# Reshaping a nanobody against the NamZ C-terminal domain

The target was the peptidoglycan beta-N-acetylmuramidase NamZ C-terminal domain-containing protein, shown here as: MLNGQVKPSPNLNTAQSILLYPSTCLFEGTYLNHGRGTQFAFTLVGAPYLKGKFDFSYVPKSIKGMSETPLFQDQVCYGLDLRNYDTSNFRKTKMLNLSWLLELYKASPKKEDFFNSKLSKEMGTIEKLIGVDTFRQQVIDGKSEKEIRASWEPGLSQYKQMRKKYLLYP

The starting nanobody was: QVQLQESGGGLVQAGGSLRLSCKASGIIVRRHLMTWYRQAPGKERELVALISLPGNTGTVDSVKGRFTISRDNVQNTVYLEMNNLKPEDTAVYYCNALDVLDYDFYWGQGTQVTVSS

Structure prediction before any mutation:
């Protein structure tokens, strides 16, 4: 059903994808499409197996030169539309959103597939950055967003210190 | 501290090609979301292309099939290969790096691309 909602411009969607990416990159390495195969990469997330759980839907298509074989190509994906999410909170708090991933995990019918790298065909980005292999287990164990964030602080501080040292060498 | 230095701009005839470079120091390009933006006179700065931390790339529709972003992690450099250039591609092109953990943005000084008809 078409409504009178104002659609974001292409430039706003593109800037939106950059501001969301620190949060939506968490979907890389999951069994979810994260907008590849659309003009809205990293601002949409969904999967066919979420039918009936979310109202929003989209269909990934092959896009030459961008995403020629997106996950769930030509299938209806149900999930979240983040194109109009108010990103000002990210700049104010400098904190990524974990609740989207946790909501999608909770809604997934086969939780054992959610982090299966063979199915996702991607490695998780945040795990590479902080060097902690426990994130997936924390989600499986039902840890709260606050608990997960607290577990990052020692590794994040050490990474930032190491990065300073490393960046002194060209 | 952090420096992004663009190069490779210039004057080119329509249909021509250019390769822009963004050499980074003070950051490691494979650990940042690297993006090319452009700004034409009197217009807002707009996204052109990005390359994610794992190496996934994307381009906006107006340059799809003509521009390709790539990354050289050894040289700590990001590239924008621009083919079949059009007068509407005339702009200052900027390299950007986003730290995905603390939302800090770093900008280059820009390089001028001018496409004559």
């Amino acid at each position: 059903m078409l409504n009178g909602q104002v659609k974001p411009s292409p430039n706003l969607n593109t800037a939106q994808s950059i501001l969301l990416y620190p949060s939506t990159c968490l979907f890389e390495g999951t069994y979810l499409n994260h907008g590849r195969g659309t003009q809205f990469a990293f601002t949409l997330v969904g999967a066919p197996y979420l039918k009936g759980k979310f109202d929003f839907s989209y269909v990934p298509k092959s896009i030459k030169g961008m995403s020629e074989t997106p996950l769930f190509q030509d299938q209806v994906c149900y999930g979240l539309d983040l194109r109009n999410y108010d990103t000002s909170n990210f700049r104010k708090t400098k904190m990524l959103n974990l609740s989207w991933l946790l909501e999608l995990y909770k809604a997934s019918p086969k939780k054992e597939d959610f982090f299966n790298s063979k199915l996702s065909k991607e490695m998780g980005t945040i795990e590479k950055l902080i060097g902690v292999d426990t994130f997936r287990q924390q989600v499986i164990d039902g840890k709260s967003e606050k608990e997960i964030r607290a577990s990052w602080e020692p590794g994040l501080s050490q990474y930032k210190q190491m990065r300073k040292k490393y960046l002194l060498y060209p | 501290q952090v420096q992004l230095q663009e190069s490779g701009g210039g004057l080119v005839q329509a249909g021509g090609s250019l390769r822009l470079s963004c050499k980074a120091s003070g950051i490691i390009v494979r650990r940042h979301l690297m993006t090319w933006y452009r700004q034409a006179p009197g217009k807002e700065r707009e996204l052109v292309a990005l390359i994610s931390l794992p190496g996934n790339t994307g381009t906006v529709d107006s340059v799809k099939g003509r521009f390709t972003i790539s990354r050289d992690n050894v040289q700590n450099t990001v590239y924008l290969e621009m083919n079949n250039l059009k007068p509407e591609d005339t702009a200052v092109y900027y390299c950007n790096a986003l730290d995905v953990l603390d939302y800090d943005f770093y900008w280059g000084q820009g390089t001028q691309v001018t496409v004559s008809s």

The site on the target combined helical stretches, around residues 15–22, 90–91, 125–130 and 152–164, with neighbouring loops. It offered aliphatic and aromatic side chains interspersed with lysines and arginines. The starting nanobody had no reliably modelled position on the target.

All structures and binding changes here came from computational prediction, and none was measured. Numbering runs sequentially along each chain, without an antibody scheme. Substitutions always refer to the binder, and the baseline is the best design up to that point, from which each mutant was made.

## 1. Positions 32 and 103

In the computational screen, lysine in place of His32 (CDR1) with leucine in place of Tyr103 (CDR3) was predicted to weaken binding. Neither design settled convincingly on the target, so contacts could not explain the difference. The starting sequence remained the baseline.

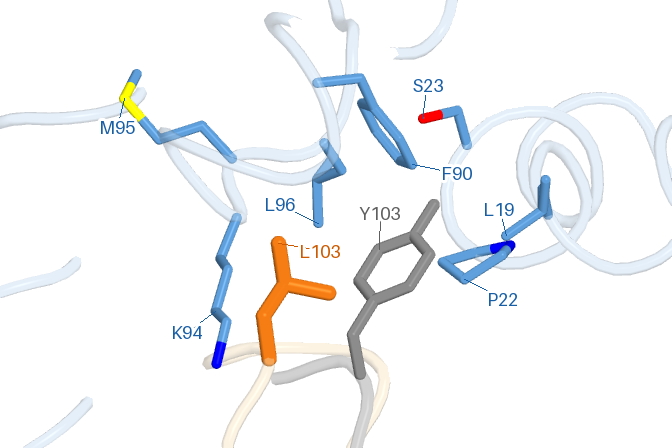
Leucine in place of Tyr103 near target Pro22, Phe90 and Lys94, with the old side chain gray, the new one orange and target residues blue. Dashes in these pictures mark polar contacts in a single prediction; the text follows the consensus of the predictions, so the two can differ.

## 2. Positions 26 and 30

The mutant with arginine in place of Gly26 and asparagine in place of Arg30, both in CDR1, was predicted to be a far stronger binder. A credible complex emerged, with Arg26 against the target's terminal Pro170 and Asn30 making no consistent contact. Arginine's reach may have provided a foothold, or removing Arg30 may have eased the approach to a basic surface. Both substitutions entered the baseline.

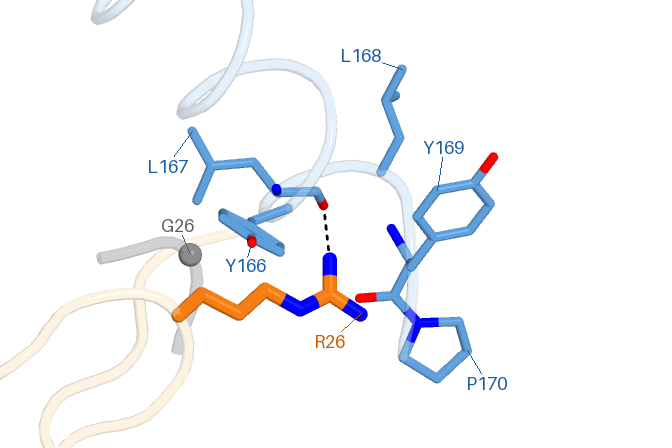
Arginine in place of Gly26, with target residues Tyr166 through Pro170.

## 3. Positions 31 and 98

Incorporating leucine in place of Arg31 (CDR1) and methionine in place of Leu98 (CDR3) reduced predicted affinity. Arg31 had rested on target Leu129, whereas leucine only grazed Leu129 and Tyr159. Met98 kept target Pro22 but lost Ile18. Although binder Arg26 picked up target Tyr169, both substituted positions seemed to fit less snugly, and the baseline stood.

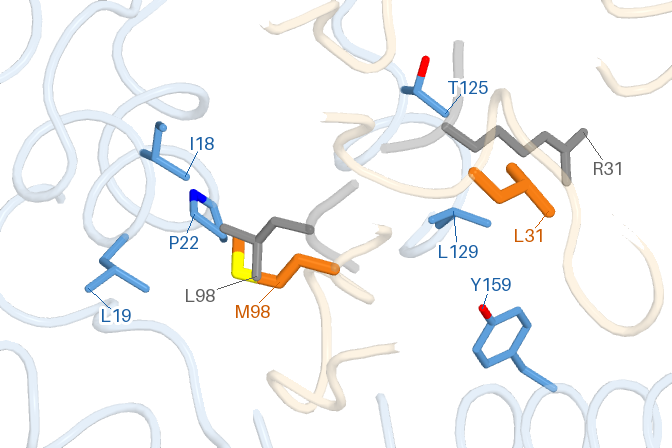
Leucine in place of Arg31 and methionine in place of Leu98, with target Ile18, Pro22, Leu129 and Tyr159.

## 4. Positions 58 and 98

With asparagine in place of Gly58 (CDR2) and isoleucine in place of Leu98, the nanobody bound worse in the model. Position 58 stayed peripheral, brushing target Met66 and now Ala41. Ile98 held target Ile18 but lost Pro22, while binder Ser52 left target Phe42 and binder Phe105 left Ile18. Leucine's branching apparently let it span a gap that neither methionine nor isoleucine covered. The pair was dropped.

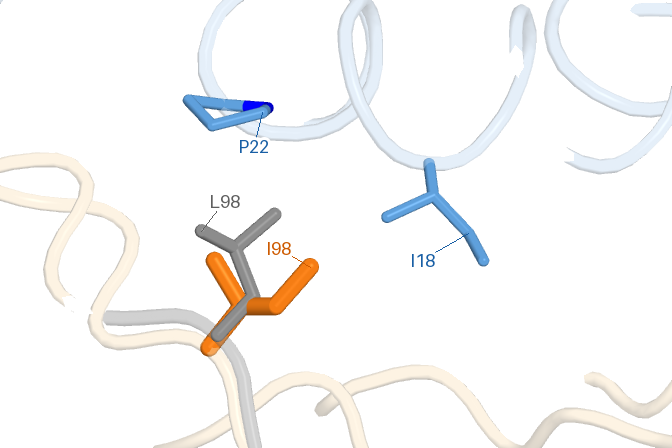
Isoleucine in place of Leu98, with target Ile18 and Pro22.

## 5. Positions 26 and 101

When the binder took on methionine in place of Arg26 and phenylalanine in place of Leu101 (CDR3), its predicted engagement was impaired. Met26 lay against target Arg163 and Tyr166 instead of Pro170. Leu101 had nestled among target Leu129, Ile130, Leu156 and Tyr159, and the ring traded Ile130 and Tyr159 for Ile126 and Trp152.

The binder also shifted, breaking its Ser52 hydrogen bond to target Glu28. The bulkier ring may have forced that movement, though methionine could have contributed. Neither was kept.

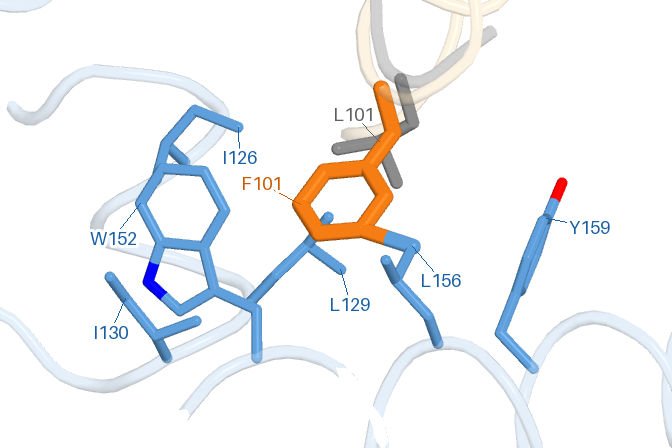
Phenylalanine in place of Leu101, with target Ile126, Leu129, Ile130, Trp152, Leu156 and Tyr159.

## 6. Positions 101 and 103

Isoleucine in place of Leu101 with phenylalanine in place of Tyr103 was predicted to weaken binding. Ile101 stayed in the hydrophobic patch, exchanging target Ile130 for Ile126. Phe103 retained the packing against target Pro22, Phe90 and Lys94, but without a hydroxyl it lost tyrosine's hydrogen bond to the target's Leu19 backbone. Either change could have been costly, and the baseline held.

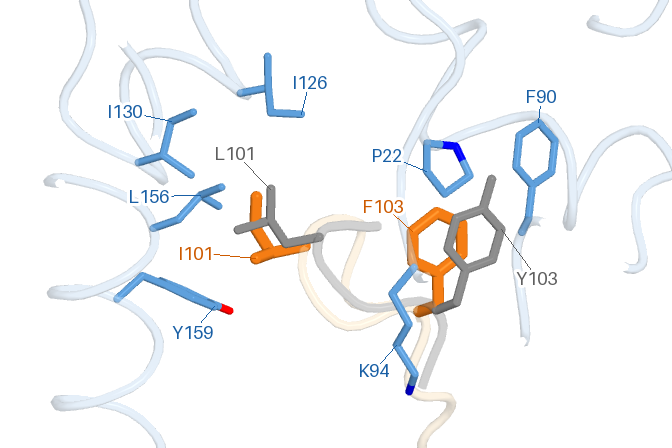
Isoleucine in place of Leu101 and phenylalanine in place of Tyr103, with target Pro22, Phe90, Lys94, Ile126 and Ile130.

## 7. Positions 52 and 101

The mutant with glycine in place of Ser52 (CDR2) and isoleucine in place of Leu101 was a much weaker binder by prediction. It had no dependable placement and was discarded. Ser52 had touched target Tyr21 and Phe42 and hydrogen-bonded to Glu28. Since Ile101 had permitted a defined complex in mutant 6, suspicion fell on glycine, which removes a hydroxyl and can loosen a loop, but it was never tested alone.

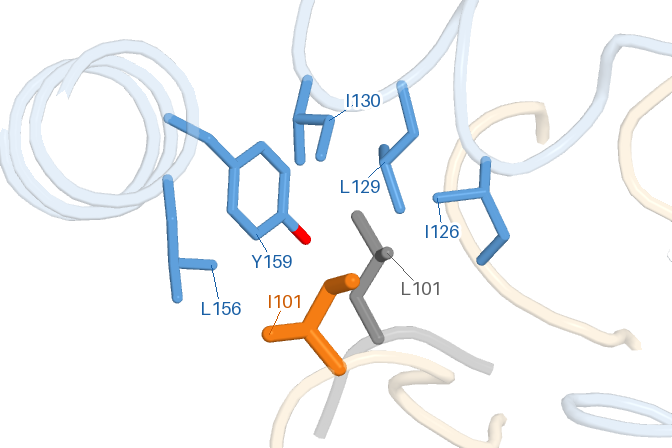
Isoleucine in place of Leu101, with target Ile126, Leu129, Ile130, Leu156 and Tyr159.

## 8. Positions 26 and 31

Incorporating isoleucine in place of Arg26 and valine in place of Arg31 sharply reduced predicted affinity. The arginines had reached target Pro170 and Leu129, respectively, and the mutant could no longer be positioned with confidence. Short, branched side chains plausibly lacked the reach of arginine, whose hydrocarbon stem can pack while its charged tip stays in water. Both arginines stayed.

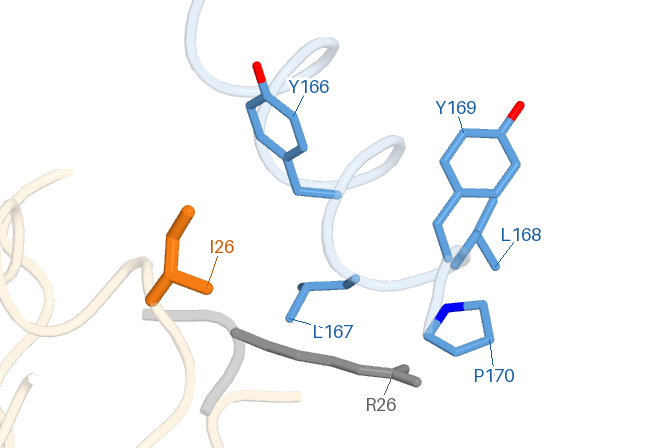
Isoleucine in place of Arg26 near target Tyr166 through Pro170, with the mutant laid onto the earlier design's pose.

## 9. Positions 33 and 54

With phenylalanine in place of Leu33 (CDR1) and valine in place of Pro54 (CDR2), the nanobody bound far better in the model. Leu33 had contacted target Ile18 and Tyr21, while the ring lay against Tyr21 and Pro22, both good partners for an aromatic face. Position 54 moved from target Glu28 to Thr125 and Lys128.

The whole binder resettled. Its Arg31 and His32 gained target Tyr159, and its framework Leu47 moved from target Thr14 to Leu19. Binder Ser52 lost its hydrogen bond to target Glu28, which was evidently dispensable in this arrangement. Better hydrophobic packing probably outweighed the loss, and this mutant became the baseline.

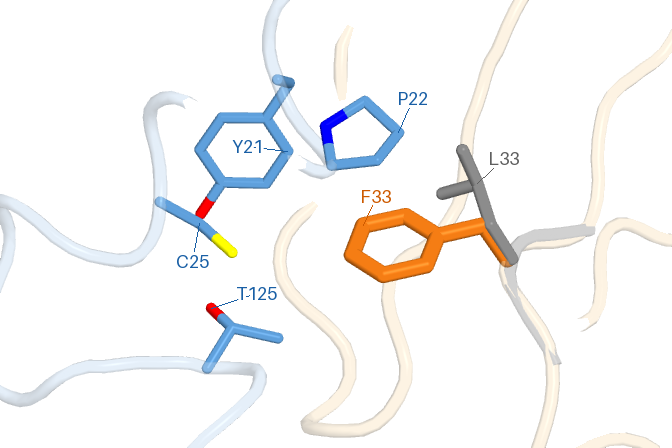
Phenylalanine in place of Leu33, with target Tyr21, Pro22 and Thr125 and the old binder laid onto the new pose.

## 10. Positions 31 and 54

When the binder took on leucine in place of Arg31 and phenylalanine in place of Val54, its predicted engagement was severely impaired. Leu31 kept target Leu129 but lost Tyr159. Phe54 kept target Thr125 but exchanged Lys128 for Glu122. Binder Val100 also lost target Ile126, while binder Asn76 gained Tyr169. Too little reach at 31 and too much bulk at 54 were both plausible causes, and the baseline was retained.

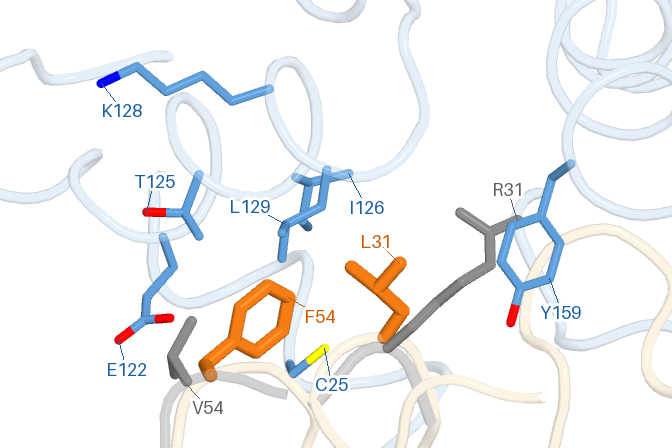
Leucine in place of Arg31 and phenylalanine in place of Val54, with target Glu122, Thr125, Lys128, Leu129 and Tyr159.

## 11. Positions 50, 59 and 105

Glutamine in place of Leu50 and alanine in place of Thr59, both in CDR2, together with tyrosine in place of Phe105 (CDR3), were predicted to strengthen binding. Gln50 kept target Ile18 but gave up Tyr21. Ala59 preserved the main-chain hydrogen bond with target Leu12, and Tyr105 leaned on target Arg91 as phenylalanine had. These contacts did not explain the gain. All three substitutions joined the baseline.

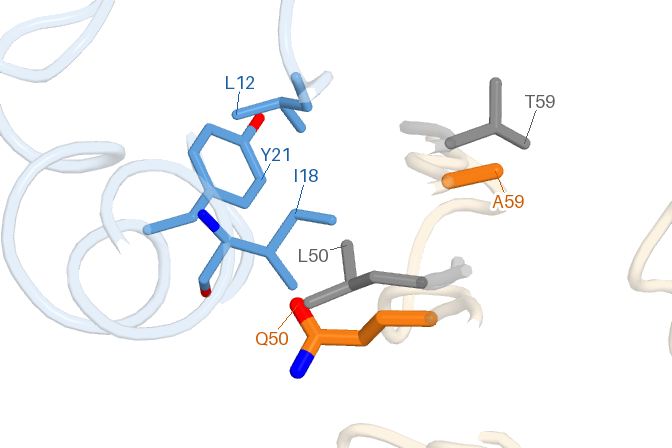
Glutamine in place of Leu50 and alanine in place of Thr59, with target Leu12, Ile18 and Tyr21.

## 12. Positions 31, 54 and 100

The mutant with phenylalanine in place of Arg31, tryptophan in place of Val54 and phenylalanine in place of Val100 (CDR3) was predicted to be a far weaker binder. Phe31 lost target Leu129 and only skimmed Tyr159, and Trp54 left target Lys128 for Cys25. Phe100 kept target Leu96 but swapped Ile126 for Pro22 and Cys25. Binder Leu101 also came off target Leu129. The rings seemed too large to sit against that helix, and none was carried forward.

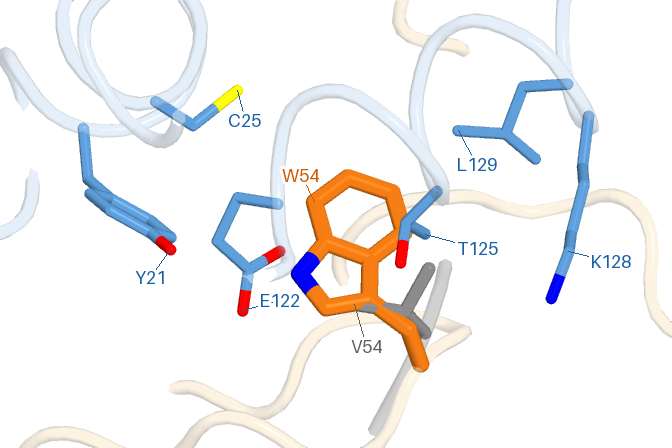
Tryptophan in place of Val54, with target Cys25, Thr125, Lys128 and Leu129.

## 13. Positions 33 and 59

Incorporating isoleucine in place of Phe33 and leucine in place of Ala59 greatly reduced predicted affinity. The ring had bridged target Tyr21, Pro22 and Thr125, but isoleucine reached only Pro22. Leu59 lost the main-chain bond with target Leu12, and nearby binder Asp61 lost a hydrogen bond to target Asn13, suggesting that the longer side chain pried the backbones apart. New contacts from binder Ile27 to target Tyr159, Met162 and Tyr166 did not compensate. The baseline stood.

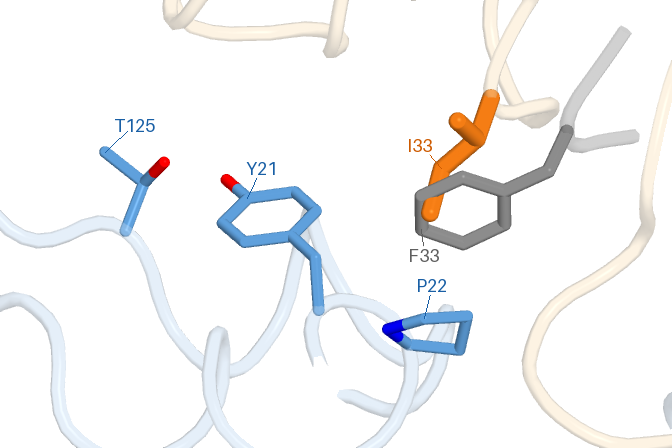
Isoleucine in place of Phe33, with target Tyr21, Pro22 and Thr125.

## 14. Positions 28, 53 and 102

With phenylalanine in place of Ile28 (CDR1), proline in place of Leu53 (CDR2) and asparagine in place of Asp102 (CDR3), the nanobody bound worse in the model. Phe28 preserved its contacts with target Tyr159 and Met162 and added Leu168. Pro53 lost target Leu129 but gained a backbone hydrogen bond to Lys128. Neutral Asn102 could not maintain aspartate's salt bridge with target Lys160. That loss and the thinner packing on Leu129 were plausible costs, and the mutant was set aside.

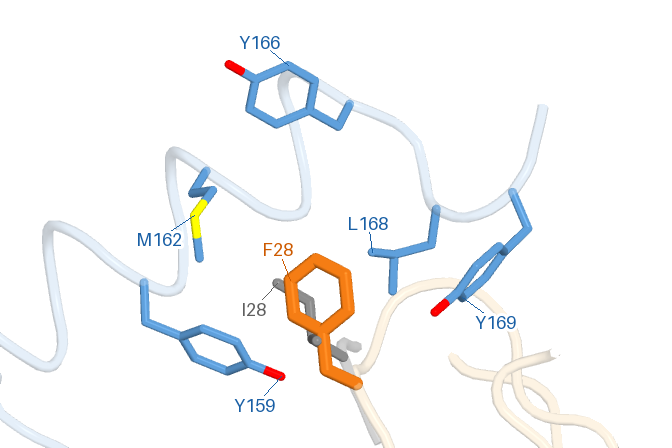
Phenylalanine in place of Ile28, with target Tyr159, Met162 and Leu168.

## 15. Positions 33 and 50

When the binder took on leucine in place of both Phe33 and Gln50, restoring the starting residues, its predicted engagement was badly impaired. Leu33 returned to target Ile18 and Tyr21, losing Pro22 and Thr125, and Leu50 moved from target Ile18 to Phe42. The binder shifted, breaking hydrogen bonds from its Asn56 to target Tyr21 and from its Ala59 to target Leu12. Leu50 had been compatible with the gain in mutant 9, so losing the ring seemed the likelier cause, though this was not isolated. Neither reversion was kept.

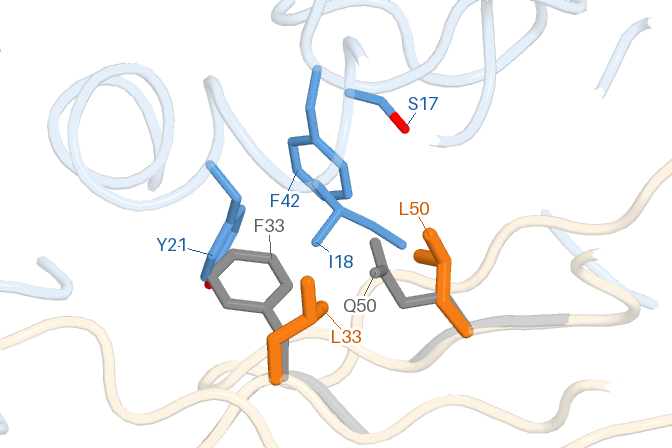
Leucine in place of Phe33 and Gln50, with target Ile18, Tyr21 and Phe42 and the old binder laid onto the new pose.

## The final design and what this target wants

Mutant 11 was the best overall, with a confidently modelled interface and far better predicted binding than the start. It carried Arg26, Asn30, Phe33, Gln50, Val54, Ala59 and Tyr105.

Its sequence was: QVQLQESGGGLVQAGGSLRLSCKASRIIVNRHFMTWYRQAPGKERELVAQISLVGNTGAVDSVKGRFTISRDNVQNTVYLEMNNLKPEDTAVYYCNALDVLDYDYYWGQGTQVTVSS

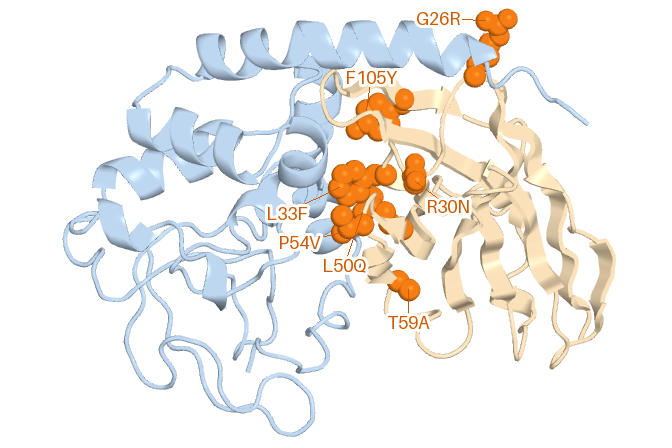
The final complex, with the target pale blue, the binder pale orange and side chains that differ from the start as orange spheres.

Because substitutions always came in groups, individual preferences remained inferences. The predictions favored a closely fitted hydrophobic core: binder Phe33 across target Tyr21, Pro22 and Thr125, Leu98 on Pro22, Val100 on Leu96 and Ile126, and Leu101 among Leu129, Trp152 and Leu156. In CDR2, they favored aliphatic Leu53 and compact Val54 along the target's Thr125–Leu129 stretch, with small Ala59 pairing backbones with target Leu12.

Around that core, they favored long arginines at binder positions 26 and 31, reaching target Leu167 and the Leu129–Tyr159 patch, respectively. Binder Tyr103 and Tyr105 covered the target's Phe90–Leu96 region, while acidic Asp102 and Asp104 met target Lys160 and Lys94.

The predictions disfavored designs with aromatic bulk at binder positions 54, 100 or 101, a longer side chain at 59 or glycine at 52. They also disfavored those that gave up arginine at 26 or 31, the ring at 33, leucine at 98 or 101, or the charge at 102. Shape and reach appeared to matter more than added hydrophobicity.